Side-chain substitutions in a nanobody against a Vibrionaceae antitoxin

A phenylalanine sat in a loop almost at the end of the target chain, offering its aromatic ring to a binder. The target was an antitoxin Xre/MbcA/ParS-like toxin-binding domain-containing protein from Vibrionaceae, and the binder was a 125-residue nanobody. All the structures and effects on binding described here were computed, and none was measured.

The target sequence was: MNEQLDAEIKSRLMAIFNDEALCDEWLSNSKKPLGGVSPLEALKRADGKAKVLEMIARIETGDFS

The starting nanobody was: EVQLVESGGGLVQPGGSLRLSCAASGFTFSLYIMSWVRQAPGKGLEWIGRISMLGVTTYNPSLKSLVTISRDNSKNTLYLQMNSLRAEDTATYYCAREELTLDSQGDVYATMTYWGQGTTVTVSS

This is the structural model for those sequences.
């Protein structure tokens, strides 16, 4: 994973997938809840971290939609 | 090695209650979504529900009023509480560890590659 990636996001994704390649793949793919951009691209925006953390929280609660 | 061992099954009368346990070892239990699944004699697998790593439960709607899933991460144990049991609840009950992965579209889904051997519940008068 990118060394500049937020430590909270990195840690939570590793707990979810337990596989760095899966974490990287998830971060690089377009997401409908993000308006069709990837999490990495969304993180470049002012409100991007909050949106990405919300997606992560949904996965952690068992909501994969 | 990953091990899941169910216990608490047995004979119970209709209307009775039973709590099943699933003892987990060989992995960091608190990091995984865990599921209960059952199989009645001669029938297919029926998903009961799951509990997330944060303790959030999701249930099969047809069973929601009859079951409660919980976990105790300090004891590496998953529980299934069943109430108002009926003859149709006679089944082998399995716990399973869910693995989260990505489909070809990059969307998250769960698979269940590690299962216990099951514990048998018989509901009969």
């Amino acid at each position: 994973m990118n060394e500049q990636l937020d430590a909270e996001i990195k840690s939570r994704l590793m707990a979810i997938f337990n596989d760095e390649a899966l974490c990287d793949e998830w971060l690089s793919n377009s997401k409908k809840p993000l308006g069709g951009v990837s999490p990495l691209e969304a993180l470049k925006r002012a409100d991007g971290k909050a949106k990405v953390l919300e997606m992560i929280a949904r996965i952690e609660t068992g909501d994969f939609s | 090695e990953v091990q899941l061992v169910e216990s608490g099954g047995g004979l119970v009368q209709p209307g009775g209650s039973l709590r099943l346990s699933c003892a987990a070892s060989g992995f960091t239990f608190s990091l995984y979504i865990m599921s209960w699944v059952r199989q009645a004699p001669g029938k297919g697998l029926e998903w009961i529900g799951r509990i997330s790593m944060l303790g959030v439960t999701t249930y099969n709607p047809s069973l929601k009023s009859l079951v409660t899933i919980s976990r105790d991460n300090s004891k590496n144990t998953l529980y299934l509480q069943m109430n108002s049991l009926r003859a149709e609840d006679t089944a082998t009950y399995y716990c399973a560890r869910e693995e989260l992965t990505l489909d070809s579209q990059g969307d998250v889904y769960a698979t269940m590659t590690y299962w216990g051997q099951g514990t048998t519940v018989t509901v009969s008068s």

Numbering ran sequentially along each chain, with no antibody scheme, making that phenylalanine Phe64. With the target's Phe17 and Ile59, it formed a hydrophobic patch covered mainly by the nanobody's CDR3 loop, while CDR2 lay against the target's Glu60 and Thr61. Each mutant carried one substitution in the best design so far and was compared with it.

Leu100Ile, in CDR3, left predicted binding about the same. Leucine rested on the target's Phe17 and Phe64, and isoleucine also reached Ile16 and Ile59. The binder's Ala110 gained contact with Phe64, but its Val108 lost Phe17. The packing seemed merely redistributed, and leucine stayed.

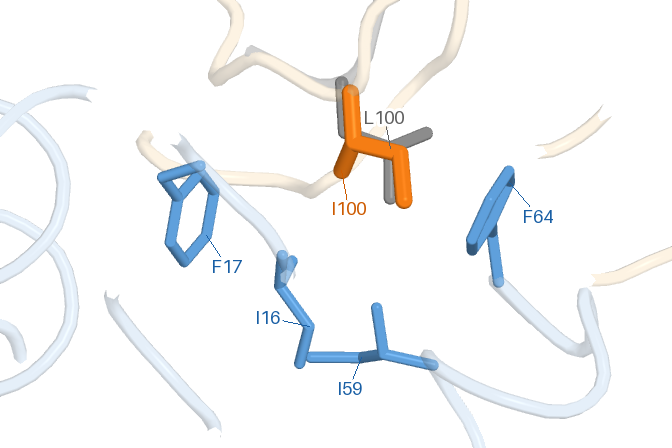
Leu100Ile is shown with the old side chain in gray, the new one in orange, and the target's Ile16, Phe17, Ile59 and Phe64 in blue. In every panel, a dashed line is a polar contact in that particular model; some don't hold up in repeat predictions, and the text doesn't count them.

Leu31Asn, in CDR1, made predicted binding stronger. Leucine had only grazed the target's Ala15, whereas asparagine settled against it, and the binder's Met53 picked up the target's Ile16. A compact polar side chain may have suited this edge of the site better. The substitution was kept.

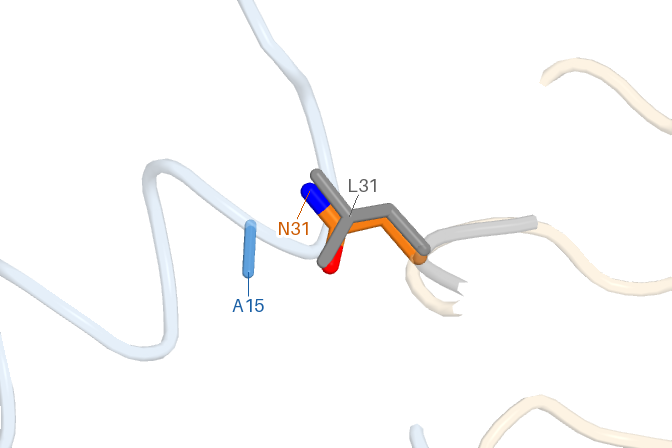
Leu31Asn is shown beside the target's Ala15.

With Leu100Arg, the modelled interaction got far weaker. Leucine by now touched the target's Ile16 as well as Phe17 and Phe64, but the arginine mutant could not be placed reliably on the target. Burying a charge among those nonpolar groups was probably too costly.

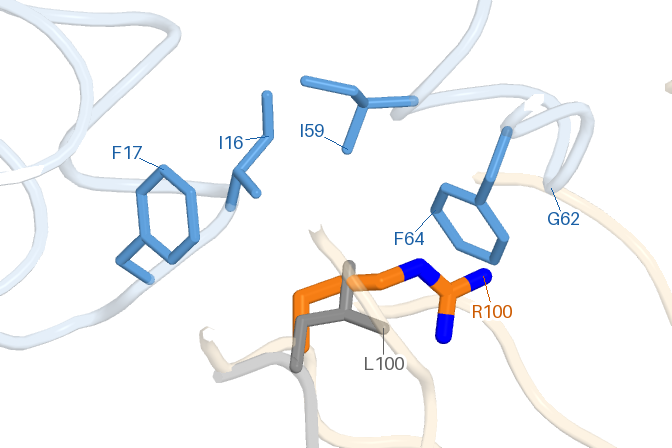
Leu100Arg appears with the target's Ile16, Phe17, Ile59, Gly62 and Phe64.

Leu100Phe was predicted to bind much worse. The ring retained leucine's partners and added the target's Ile59, yet the binder's Ile33 lost Phe64 and its Leu54 lost Glu60. The extra bulk may have pushed the other loops out of position.

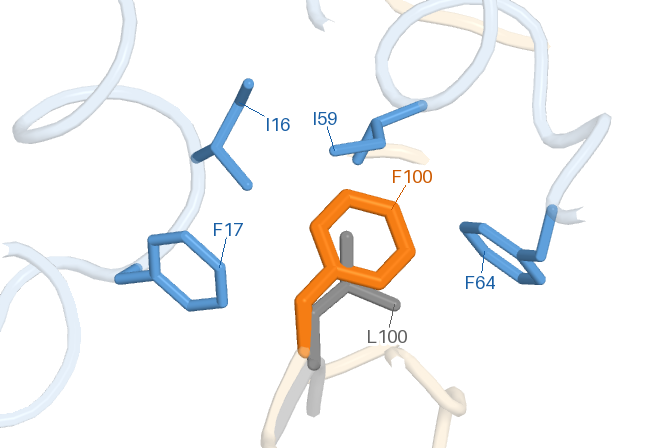
Leu100Phe is drawn among the target's Ile16, Phe17, Ile59 and Phe64.

Ile33Leu, in CDR1, was predicted to stabilize the complex. Both isomers leaned on the target's Phe64, and the binder's Met53 gave up its contact with Ile16. Moving the branch away from the backbone may have improved the fit against the ring, although the contacts alone did not explain the gain. Leu33 was carried forward with Asn31.

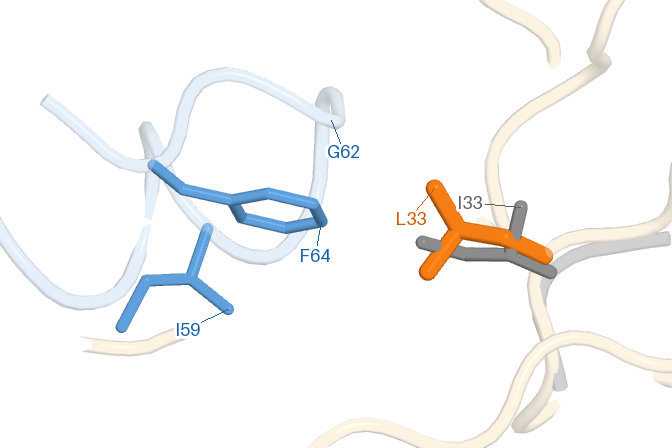
Ile33Leu is shown near the target's Ile59, Gly62 and Phe64.

For Val108Tyr, in CDR3, predicted affinity was far lower. Valine had nestled among the target's Phe17, Ile59 and Phe64, and with tyrosine no trustworthy arrangement of the complex emerged. There was probably too little room for a large ring and its hydroxyl.

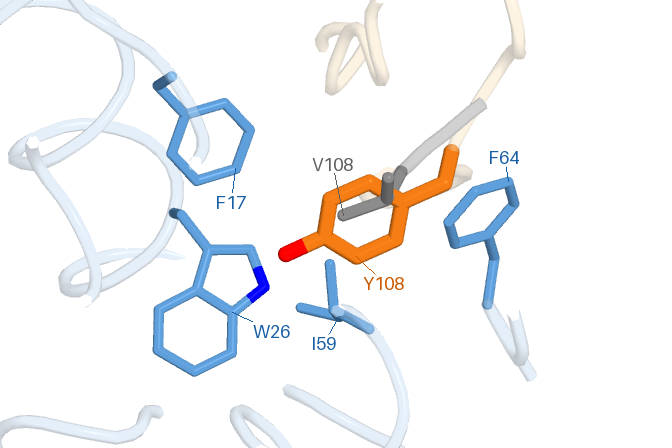
Val108Tyr is laid onto the earlier design's pose, with the target's Phe17, Trp26, Ile59 and Phe64.

Asn31Ile weakened predicted binding. Asparagine's close contact with the target's Ala15 dwindled to a glancing one, much like that of the original leucine. This supported the idea that the position preferred a small polar residue to a branched hydrophobic one, and asparagine remained.

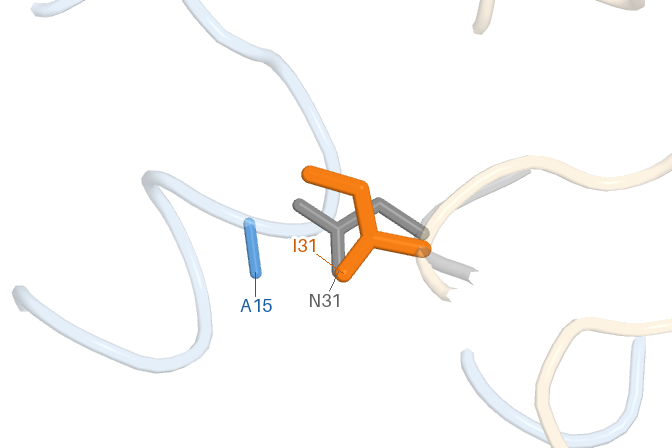
Asn31Ile appears next to the target's Ala15.

Leu54Phe, in CDR2, was predicted to destabilize the complex. Either side chain lay against the target's Glu60, but in the mutant the binder's Asn31 no longer rested on Ala15. A rigid ring perhaps followed the glutamate's surface less well than leucine did.

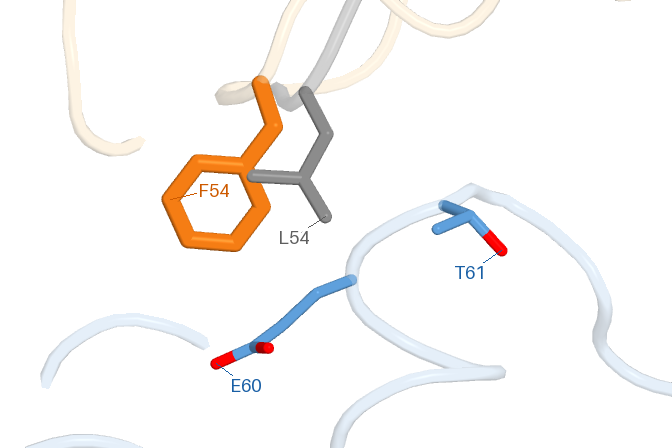
Leu54Phe is drawn with the target's Glu60 and Thr61.

Glu99Asp, in CDR3, gave higher predicted affinity. Neither residue touched the target consistently, so the contacts offered no explanation. Aspartate kept the negative charge on a shorter side chain, which might have affected how the loop presented neighbouring Leu100. Asp99 joined Asn31 and Leu33 in the best design so far.

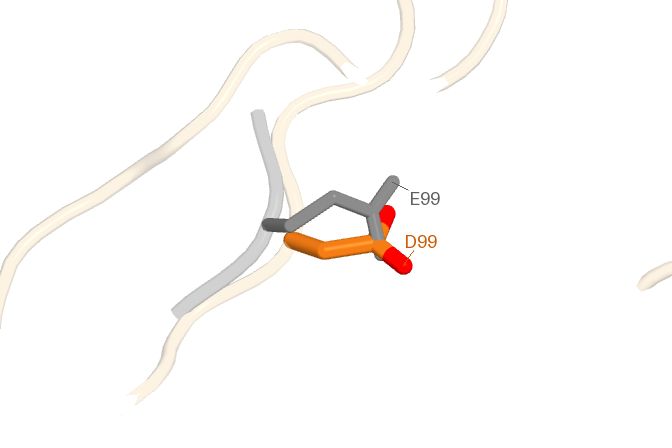
Glu99Asp is shown with no target residue close enough to be drawn.

After Tyr109Leu, also in CDR3, the modelled interaction was essentially unchanged. Tyrosine only brushed the target's Phe64, and leucine made no lasting contact, so there was apparently little to lose. Tyrosine was retained.

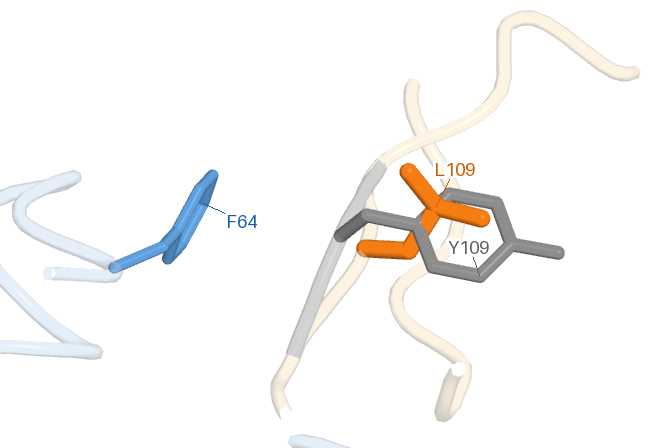
Tyr109Leu appears with the target's Phe64.

Val56Ser, in CDR2, was predicted to bind worse. Serine still met the target's Thr61, as valine had. It offered less nonpolar surface, however, and probably made a poorer partner for the threonine's methyl group.

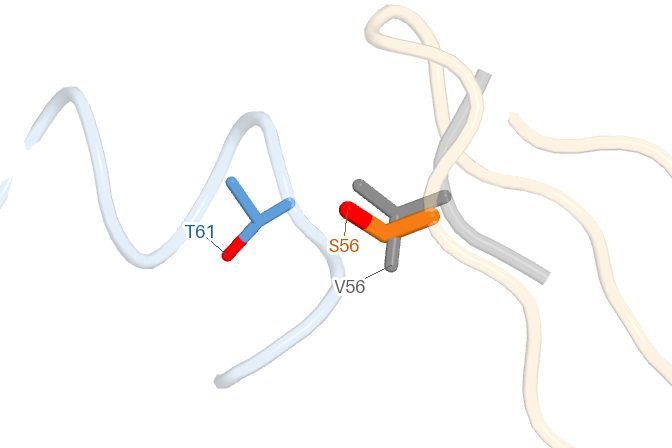
Val56Ser is shown beside the target's Thr61.

Val108Ile made no appreciable difference to predicted affinity. Isoleucine held on to the target's Phe17, Ile59 and Phe64 and extended to Trp26, while the binder's Leu100 lost Ile16 and its Ala110 lost Phe64. One extra carbon seemed tolerable, with gains and losses cancelling, and valine stayed.

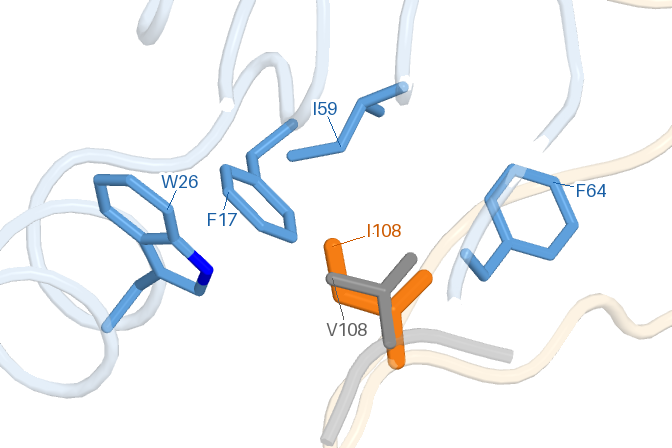
Val108Ile is drawn among the target's Phe17, Trp26, Ile59 and Phe64.

Leu100Phe, now in a design carrying Leu33 and Asp99, made predicted binding much weaker. The ring again added the target's Ile59 to Ile16, Phe17 and Phe64, and this time no contact disappeared elsewhere. The earlier losses were therefore unlikely to be the whole explanation, and a poor fit of the ring itself seemed more plausible.

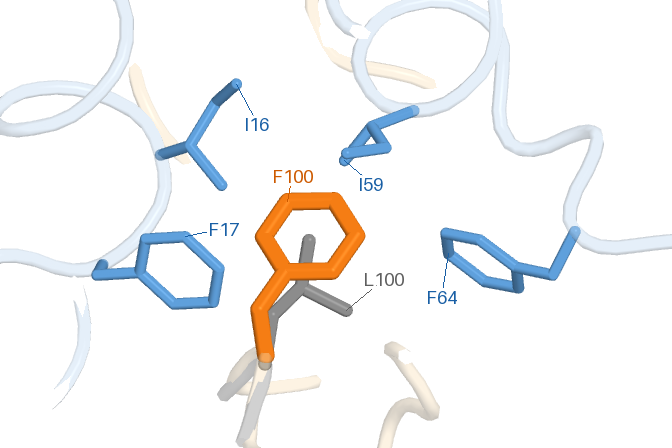
Leu100Phe is shown in this background with the target's Ile16, Phe17, Ile59 and Phe64.

Leu100Pro was predicted to destabilize the complex severely. Proline stayed against the target's Ile16 and Phe17 but no longer reached Phe64, and the binder's Asn31 lost its seat on Ala15. Its short ring probably left the patch partly uncovered and may also have distorted the CDR3 backbone.

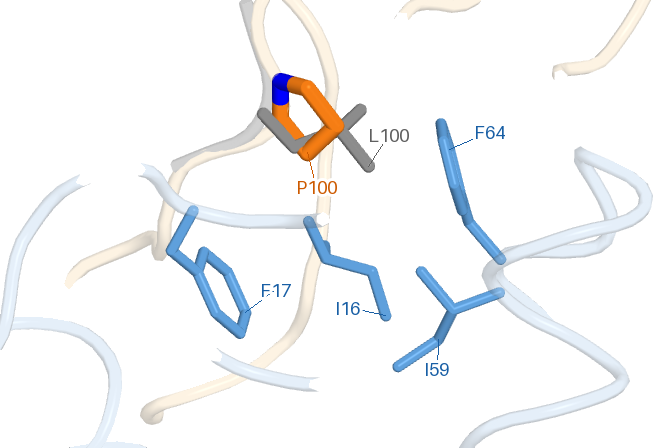
Leu100Pro appears with the target's Ile16, Phe17, Ile59 and Phe64.

Ala110Val, in CDR3, lowered predicted affinity. Both residues touched the target's Phe64, but with valine present the binder's Leu100 came away from Ile16. The added methyl groups may have crowded a space that alanine already filled.

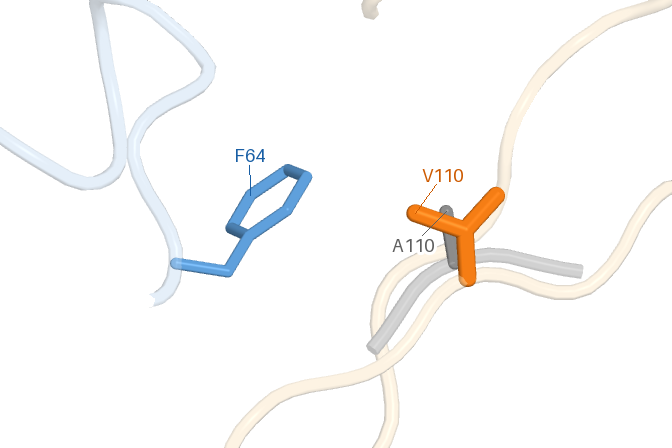
Ala110Val is drawn next to the target's Phe64.

With Leu54Tyr, the modelled interaction got weaker. Tyrosine kept leucine's contact with the target's Glu60, so no lost partner accounted for the result. Taken with phenylalanine at the same position, it suggested that aromatic shape was the difficulty, with or without a hydroxyl.

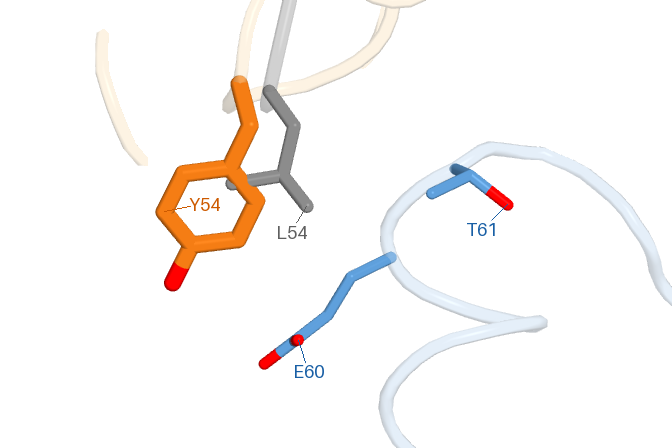
Leu54Tyr is shown with the target's Glu60 and Thr61.

Met53Phe, in CDR2, was predicted to bind far worse. Both side chains lay against the target's Glu60, which left the large effect unexplained by contacts. Flexible methionine may have adapted to a space that a rigid ring could not, and it was retained.

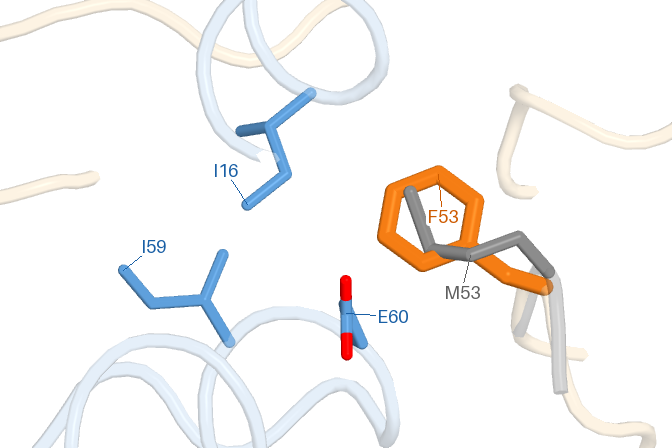
Met53Phe appears near the target's Ile16, Ile59 and Glu60.

The best design overall combined Leu31Asn, Ile33Leu and Glu99Asp. Its predicted binding was far stronger than that of the starting nanobody, and its interface was modelled with confidence.

Its sequence was: EVQLVESGGGLVQPGGSLRLSCAASGFTFSNYLMSWVRQAPGKGLEWIGRISMLGVTTYNPSLKSLVTISRDNSKNTLYLQMNSLRAEDTATYYCAREDLTLDSQGDVYATMTYWGQGTTVTVSS

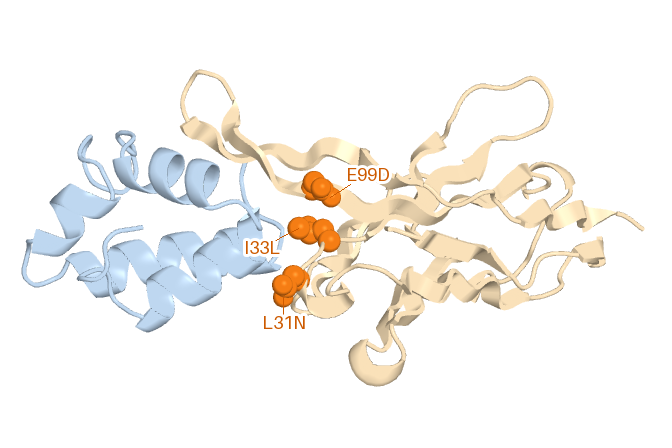
The whole final complex is shown with the target in pale blue, the binder in pale orange, and the side chains that differ from the start as orange spheres.

The predictions favored a binder that covered the target's Ile16, Phe17, Ile59 and Phe64 with aliphatic side chains of closely matched size: leucine or isoleucine at 100, valine or isoleucine at 108, leucine at 33 and alanine at 110. Along the target's Glu60 and Thr61, they favored the binder's Met53, Leu54 and Val56. Asparagine was preferred at 31, beside the target's Ala15, and aspartate at 99 despite its lack of steady contact.

Other parts of the interface were never varied, so their preferences remained untested. The binder's Leu102 lay across the target's Phe17, Leu22, Glu25 and Trp26, its Ser52 hydrogen-bonded to the backbone of Glu60, and the backbone of its Gly106 hydrogen-bonded to the target's Lys31.

The predictions argued against aromatic rings at binder positions 53, 54, 100 and 108, arginine or proline at 100, branched hydrophobic residues at 31, serine at 56 and added bulk at 110. For all its own aromatic rings, this target was predicted to prefer a partner that met them with modest, well-fitting aliphatic side chains.